The target was the regulator of nucleoside diphosphate kinase from Planctomycetia.

Target sequence: MNPTLVFTETDRRRLGGLLLSHEARTQAPWGRLDELLWQLESSEVTDSESVPDDVVTMHSMVRLVSESSGATMTRSVVYPEDVDLFDNAASVLDPLGSSLIGCEVGDTVDCRQGDGVDRWRIVDIFYQPEREGHLHR

Starting minibinder sequence: SLTADEYWRKFIRAAIYLANGEGEYLEEFRELLEEFEEYIEEKDADEDSRAFYRAMRRFLEEIEARLQ

Computed backbone of the complex, before any changes:
């Protein structure tokens, strides 16, 4: 029913270790961690040179458009320890970051905005480390 | 022998079950750790694999502490 997500081997391996760590459990509810772990377990894996350029990988920078208002925003999907290194960081342990990882351009994610939840479409990945050859992370 | 991807999938599946309280996966997880340690040594594996191994070892230590 839901499409199988695609991850780089590096991202999937690092995320597996993170999501099972004590640190992750102090930062996110188990339900979110469990859901992402199952998505990773069922995912397709590829090497960094073969990942499609429209897939959100760790440290990718994405542009999102609200389906209700047309407002735009940008986010970088990052590891928790890197939040201070990126503009508009969304930790992969937060609701938005966890929803974005492994998705592709054209997909939608829900984002809490004030009193409600709004649907945002991924319209662009304007930086993806793998596409740019920036494989040292 | 298993590939790195096959090890990873087995580790994650067993770990999810253990974290959810299904203790029968404990021995499988221990066996995976022993096998993966040998894999890392035989393949001169990269730092990402070594880091994953350390994360899985720490996870096992936590689970064993909870079961006591």
């Amino acid at each position: 029913m839901n499409p199988t997500l695609v991850f780089t081997e590096t991202d999937r391996r690092r995320l597996g270790g993170l999501l099972l760590s004590h640190e992750a459990r102090t930062q996110a509810p188990w339900g979110r961690l469990d859901e992402l772990l199952w998505q990773l377990e069922s995912s397709e894996v590829t090497d960094s040179e073969s990942v499609p350029d429209d897939v959100v990988t760790m440290h990718s920078m994405v542009r999102l458009v609200s389906e209700s208002s047309g407002a735009t925003m940008t986010r970088s999907v990052v590891y928790p320890e890197d939040v201070d290194l990126f503009d508009n960081a969304a930790s992969v342990l937060d609701p938005l970051g966890s929803s974005l990882i492994g998705c592709e351009v054209g997909d939608t994610v829900d984002c809490r905005q004030g009193d409600g939840v709004d649907r945002w479409r991924i319209v662009d990945i304007f930086y993806q480390p793998e596409r740019e050859g920036h494989l040292h992370r | 022998s298993l590939t790195a991807d096959e090890y990873w999938r087995k580790f994650i599946r067993a770990a999810i079950y253990l974290a959810n309280g299904e203790g029968e996966y404990l021995e499988e997880f221990r066996e995976l750790l022993e096998e993966f340690e040998e894999y890392i040594e035989e393949k001169d594996a990269d730092e990402d694999s070594r880091a994953f191994y350390r994360a899985m070892r720490r996870f096992l230590e936590e689970i064993e502490a909870r079961l006591q």

All structures and binding outcomes described here were computed, not measured by experiment.

## Trial 1: D5E

Asp5, in the binder's first helix, formed a salt bridge with target Arg12. With D5E, the predicted affinity fell. Glu5 kept the bridge and reached target Val45, but it also came near target Glu9, so repulsion between like charges probably outweighed the extra contact. The starting design remained the best so far.

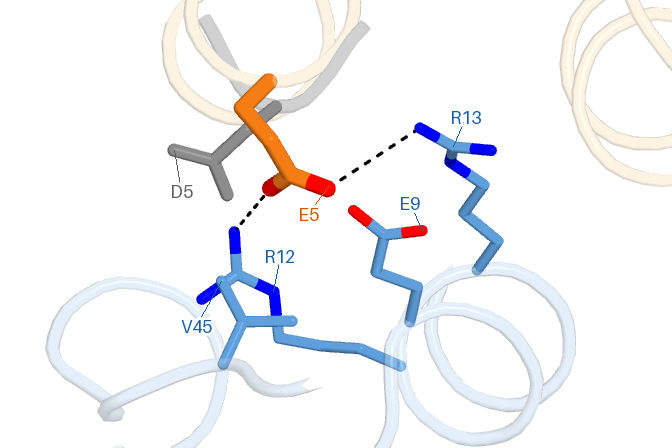
D5E beside target Glu9, Arg12, Arg13 and Val45, with the old side chain gray, the new one orange and target residues blue. Throughout, dashed lines are the polar contacts of just the one model drawn; some don't hold up in repeat predictions, and the text doesn't count them.

## Trial 2: A15H

Ala15, also in helix 1, rested against target Leu20. With A15H in place, predicted binding fell sharply, and the substitution was dropped. No reliable bound arrangement emerged, which suggests that a bulky, polar ring could not fit where a methyl group had been.

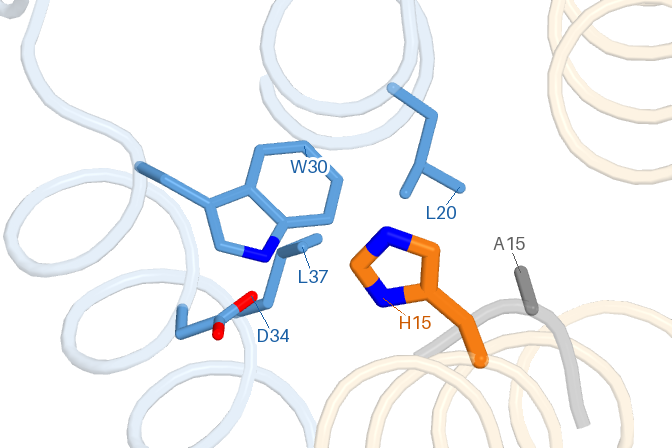
A15H with target Leu20, Trp30, Asp34 and Leu37.

## Trial 3: A55N

Ala55, in binder helix 3, lay against target Gly17. The A55N variant's affinity was estimated to be far below that of the best design so far, so alanine stayed. Asn55 still touched Gly17. Glycine lets a neighboring helix approach closely, and a larger, polar amide probably suited that tight space poorly.

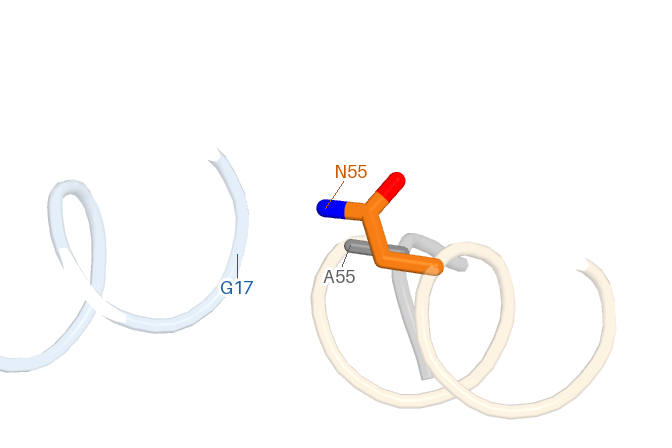
A55N with target Gly17.

## Trial 4: D48K

Asp48, in binder helix 3, lay against target Arg13. I'd call D48K a heavy loser for predicted binding, and it was not kept. Lys48 still touched that arginine, while farther away binder Ala19 and Asn20 lost hold of target Trp30. A positive charge near target Arg13 and Arg14 may have shifted the whole binder.

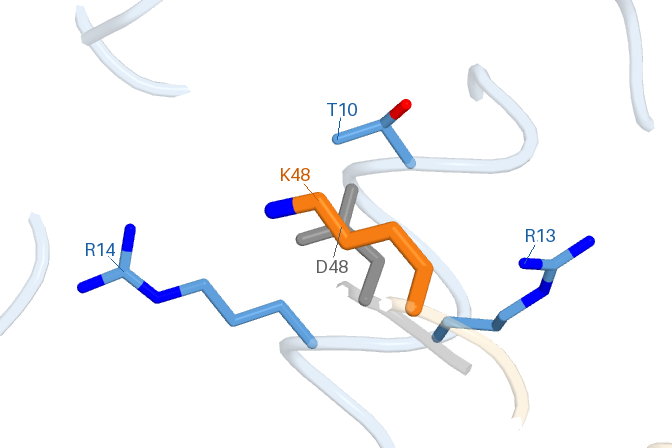
D48K with target Thr10, Arg13 and Arg14.

## Trial 5: A15M

This trial returned to binder Ala15 and its contact with target Leu20. With A15M, the computed affinity dropped steeply, and again no dependable complex was found. Methionine is flexible and hydrophobic, yet it fared like histidine, pointing to size as the likely problem. Alanine was retained.

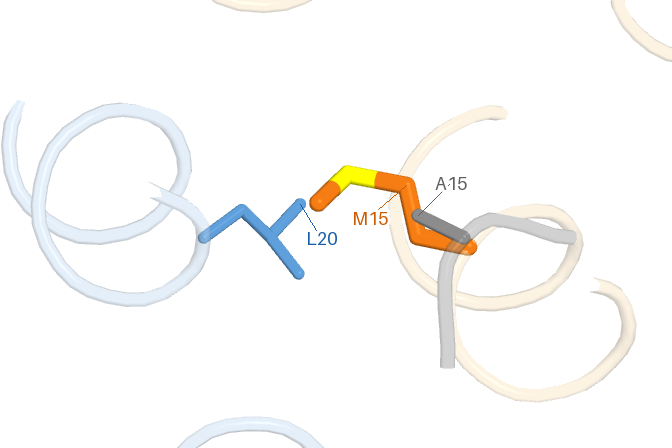
A15M near target Leu20, with the variant laid onto the earlier design's pose.

## Trial 6: N20A

Asn20, in binder helix 1, hydrogen-bonded to target Trp30 and Asp34 and also leaned on the tryptophan. With N20A in place, modelled binding fell a long way, so asparagine stayed. Ala20 made no lasting target contact, presumably because it lacked both the reach and the amide that can donate and accept hydrogen bonds.

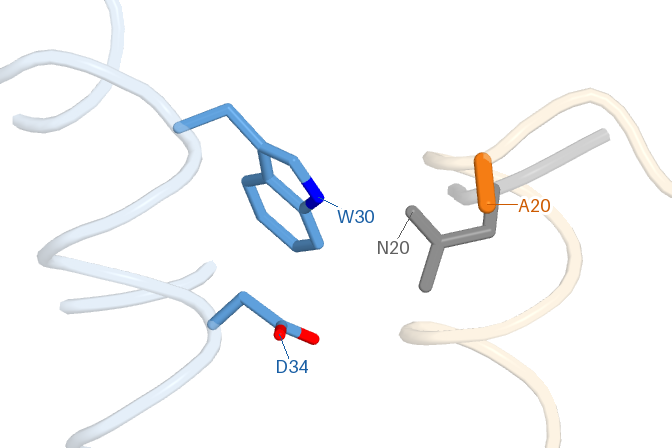
N20A with target Trp30 and Asp34.

## Trial 7: Y7F

Tyr7, in binder helix 1, had no consistent contact with the target. The Y7F variant's affinity was estimated to be higher than that of the starting design, and it became the best design so far. Phe7 made no lasting contact either, and binder Trp8 and Ile12 lost some of theirs. The contacts did not explain the gain, though removing the hydroxyl may have altered the binder's own packing.

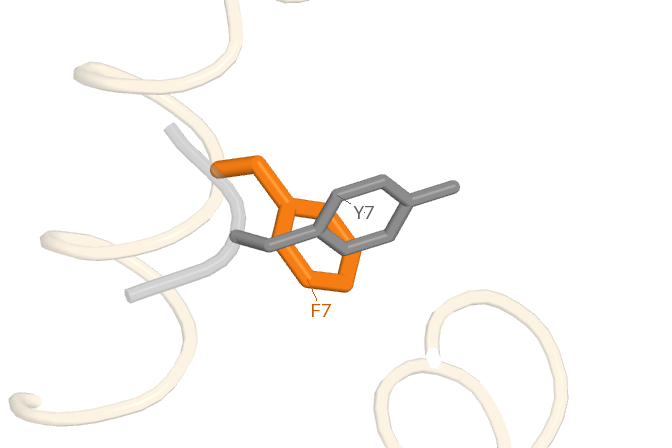
Y7F, with no target residue close enough to be drawn.

## Trial 8: N20K

Binder Asn20 still hydrogen-bonded to target Trp30 and Asp34. I'd call N20K a loser for predicted binding, and it was set aside. Lys20 lay against Trp30 and formed a salt bridge with Asp34, but the original hydrogen bonds were gone. The bridge apparently made up only part of what the amide had supplied.

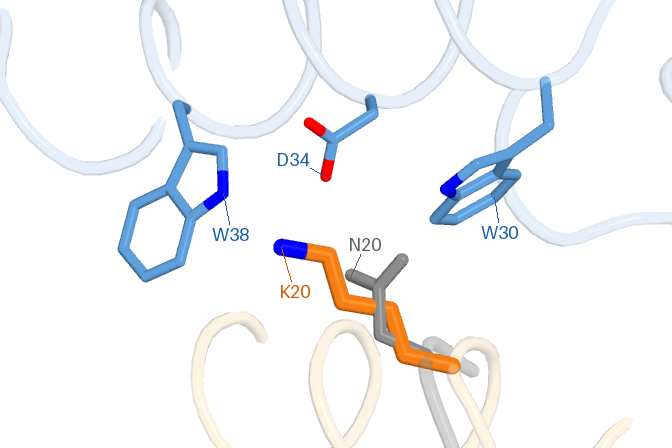
N20K with target Trp30, Asp34 and Trp38.

## Trial 9: M56N

Met56, in binder helix 3, nestled against target Leu20. With M56N, the expected affinity fell greatly, so methionine stayed. The variant could not be placed on the target with confidence. A short, polar side chain probably left the leucine poorly covered and buried an amide without hydrogen-bond partners.

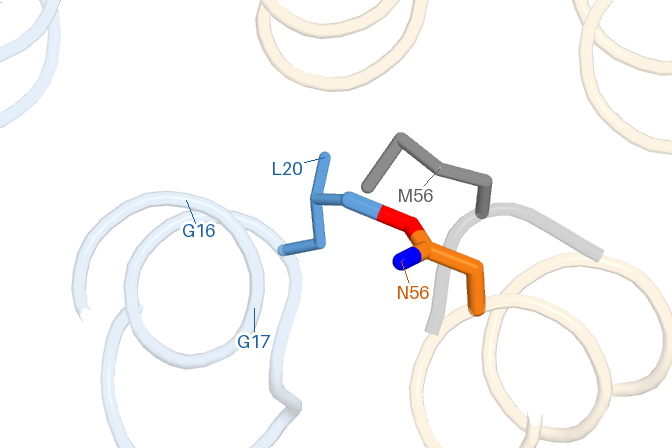
M56N with target Gly16, Gly17 and Leu20.

## Trial 10: R13L

The binder's Arg13, in helix 1, lay along target Trp38 and formed a salt bridge with target Glu41. With R13L in place, predicted binding fell, and the substitution was discarded. Leu13 touched both residues, and binder Trp8 regained several contacts. These evidently did not replace a positive charge beside an acid and an aromatic ring.

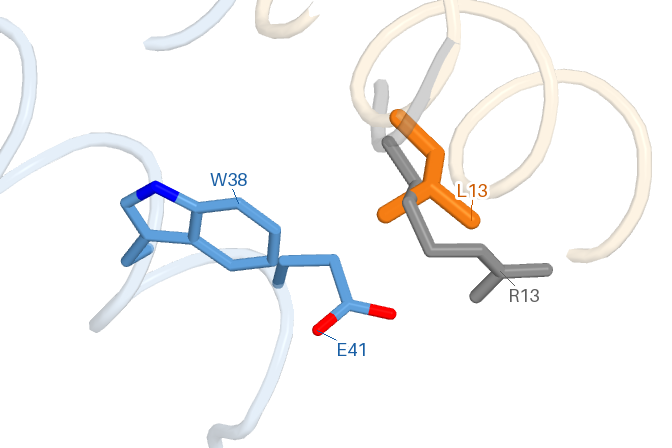
R13L with target Trp38 and Glu41.

## Trial 11: D48S

In the best design so far, binder Asp48 only grazed target Thr10 and Arg13. The D48S variant's affinity was estimated to be about the same, so it was not adopted. Ser48 hydrogen-bonded to target Arg13. The negative charge thus seemed dispensable, and lysine's earlier cost more likely came from its positive charge or length.

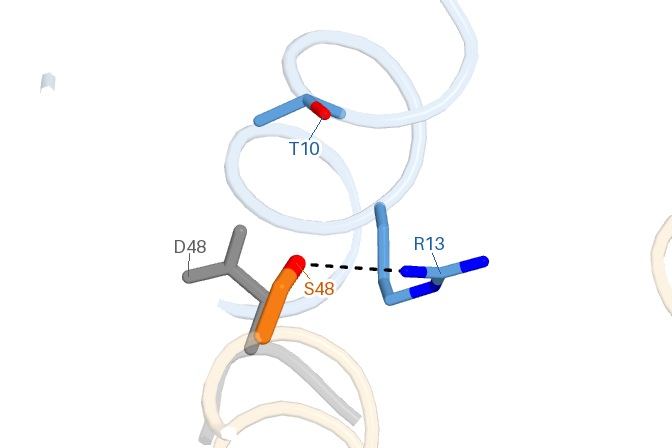
D48S with target Thr10 and Arg13.

## Trial 12: W8F

Trp8, in binder helix 1, sat against target Arg12 and Leu40. I'd call W8F a winner for predicted binding, and it joined Y7F in the best design so far. Phe8 kept both contacts and added target Arg13, while binder Ile12 gained target Leu37 and binder Phe52 lost target Gly17. The smaller ring may have let helix 1 settle more snugly.

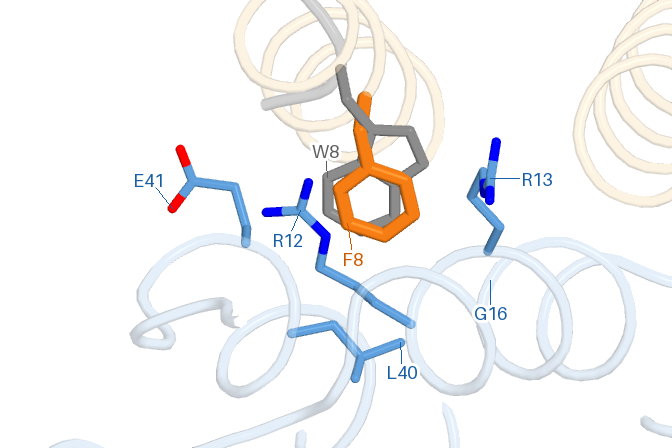
W8F with target Arg12, Arg13, Gly16, Leu40 and Glu41.

## Trial 13: F52T

Phe52, in binder helix 3, covered target Arg13 and Gly16. With F52T, the modelled affinity fell sharply, so phenylalanine stayed. Thr52 hydrogen-bonded to the backbone of target Arg13 but lost the ring's packing, and binder Phe8 came away from target Leu40. One hydrogen bond was probably a poor exchange for a broad nonpolar surface.

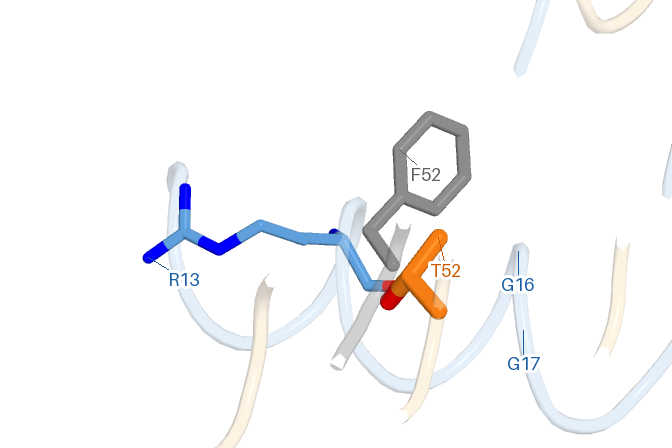
F52T with target Arg13, Gly16 and Gly17.

## Trial 14: R13K

By now the binder's Arg13 made steady contact only with target Trp38. With R13K in place, predicted binding stayed level, and arginine was retained. Lys13 lay on the same ring. Together with the leucine result, this suggested that a long, positively charged side chain mattered more than arginine's particular shape.

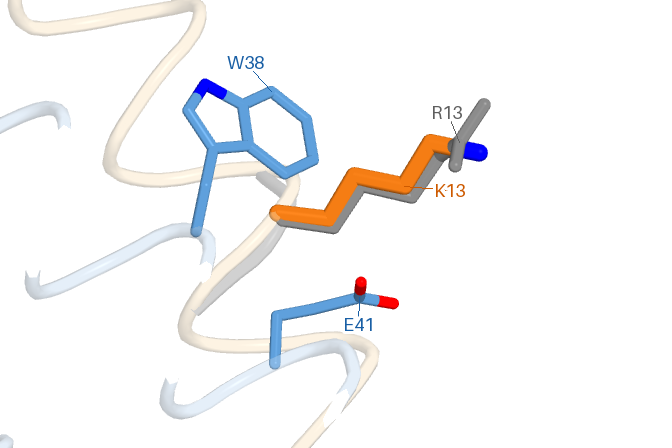
R13K with target Trp38 and Glu41.

## Trial 15: M56F

Binder Met56 still rested on target Leu20. The M56F variant's affinity was estimated to be much lower than that of the best design so far, and it was rejected. Phe56 did touch Leu20, so the contacts alone gave no explanation. Since asparagine had also fared badly, the site probably needed methionine's flexible shape as well as its hydrophobicity.

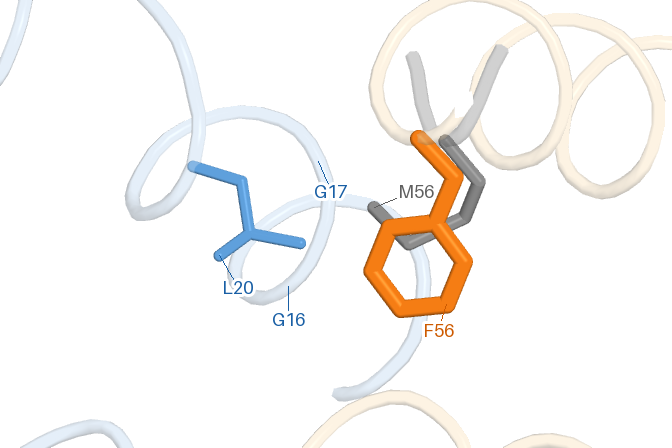
M56F with target Gly16, Gly17 and Leu20.

## Trial 16: I12H

Ile12, in binder helix 1, was tucked against target Leu37 and Glu41. I'd call I12H a severe loser for predicted binding, and isoleucine stayed. No credible docked structure emerged. A flat, polar ring was likely a poor match for a space filled by a branched hydrocarbon.

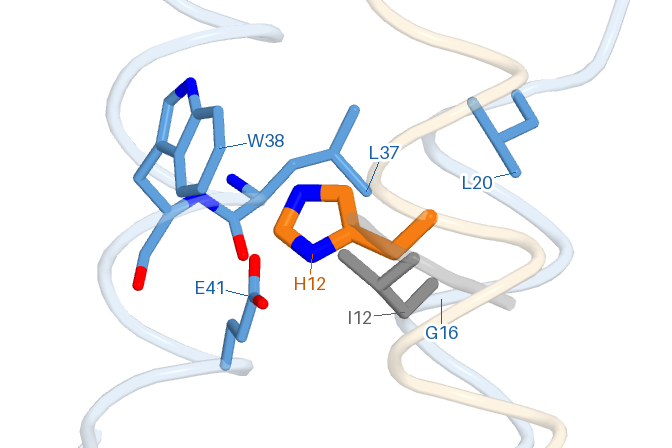
I12H with target Gly16, Leu20, Leu37, Trp38 and Glu41.

## Trial 17: E41D

The binder's own Glu41, in helix 2, had no persistent contact with the target. With E41D, the computed affinity stayed where it was, and the substitution was not carried forward. Asp41 made no such contact either, so shortening the side chain while keeping its charge presumably left the interface undisturbed.

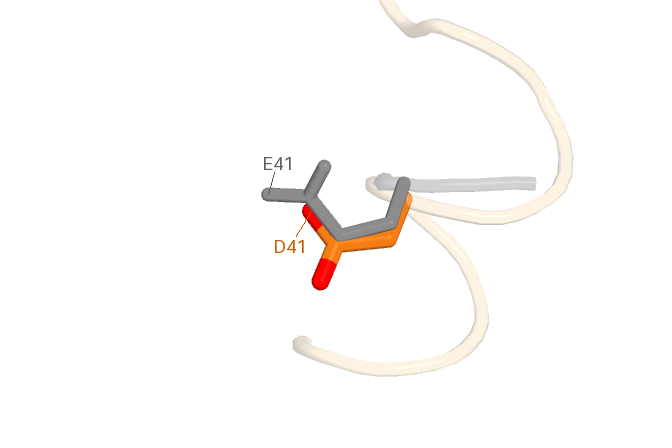
E41D, with no target residue near enough to be shown.

## Trial 18: F52V

Binder Phe52 still spanned target Arg13 and Gly16. With F52V in place, predicted binding fell steeply, and the ring was retained. Val52 touched the arginine but missed Gly16, and binder Phe8 again lost target Leu40. Nonpolar valine fared like polar threonine, suggesting that the ring's size and flat face were what counted.

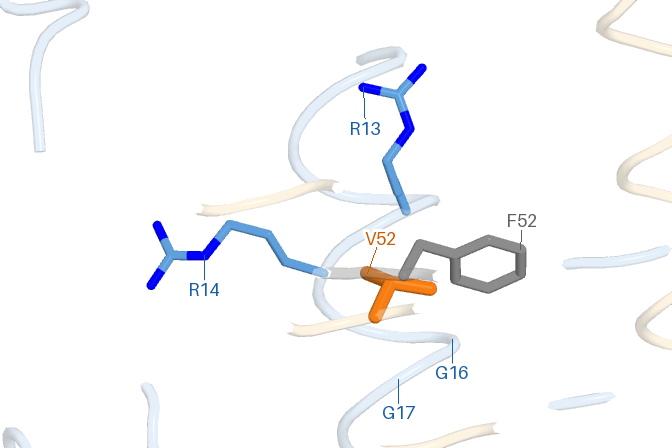
F52V with target Arg13, Arg14, Gly16 and Gly17.

## Trial 19: S49Y

Ser49, in binder helix 3, hydrogen-bonded to target Arg13. The S49Y variant's affinity was estimated to be close to that of the best design so far, so serine stayed. Tyr49 both hydrogen-bonded to the arginine and lay against it, but binder Asp46 lost its salt bridge to that residue. The gain and loss may have cancelled.

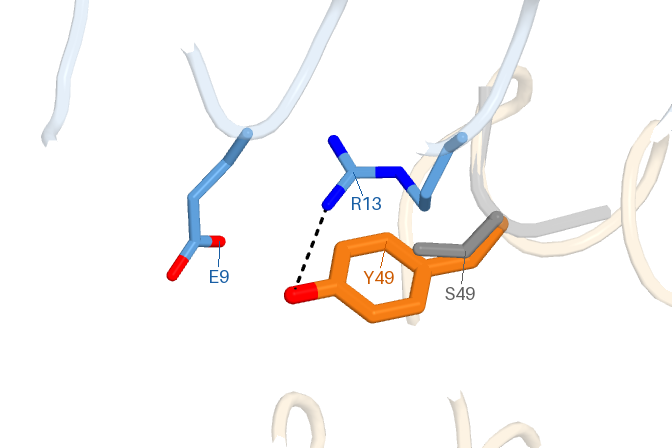
S49Y with target Glu9 and Arg13.

## What the predictions favor

The best design overall carried Y7F and W8F. It was predicted to bind far better than the starting design, with a confidently modelled interface.

Final sequence: SLTADEFFRKFIRAAIYLANGEGEYLEEFRELLEEFEEYIEEKDADEDSRAFYRAMRRFLEEIEARLQ

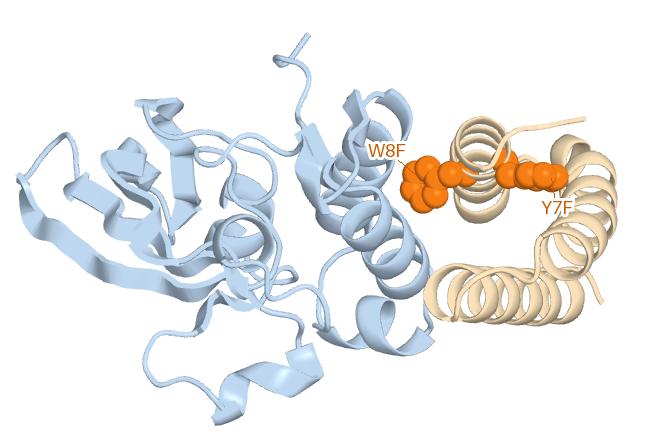
The final complex, with the target pale blue, the binder pale orange and the side chains that differ from the start as orange spheres.

The predictions favored a closely fitted, nonpolar center built from binder helices 1 and 3. It called for alanine at binder positions 15 and 55, facing target Leu20 and Gly17, flexible Met56 on target Leu20, and branched Ile12 on target Leu37. Phenylalanine was preferred at binder position 52, over target Arg13 and Gly16, and at position 8, against target Arg12, Arg13 and Leu40. It also helped at position 7, without steady target contact.

Around that center, the predictions favored binder Asn20 for target Trp30 and Asp34, arginine or lysine at binder position 13 for target Trp38, and the short binder Asp5 for target Arg12. Serine at binder position 48 and tyrosine at 49 were tolerated.

The binder changes to avoid were added bulk at 15 or 55, polar or rigid replacements at 12 or 56, a small side chain at 52, loss of the amide at 20 or the charge at 13, a longer acid at 5, and lysine at 48 beside the target's arginines.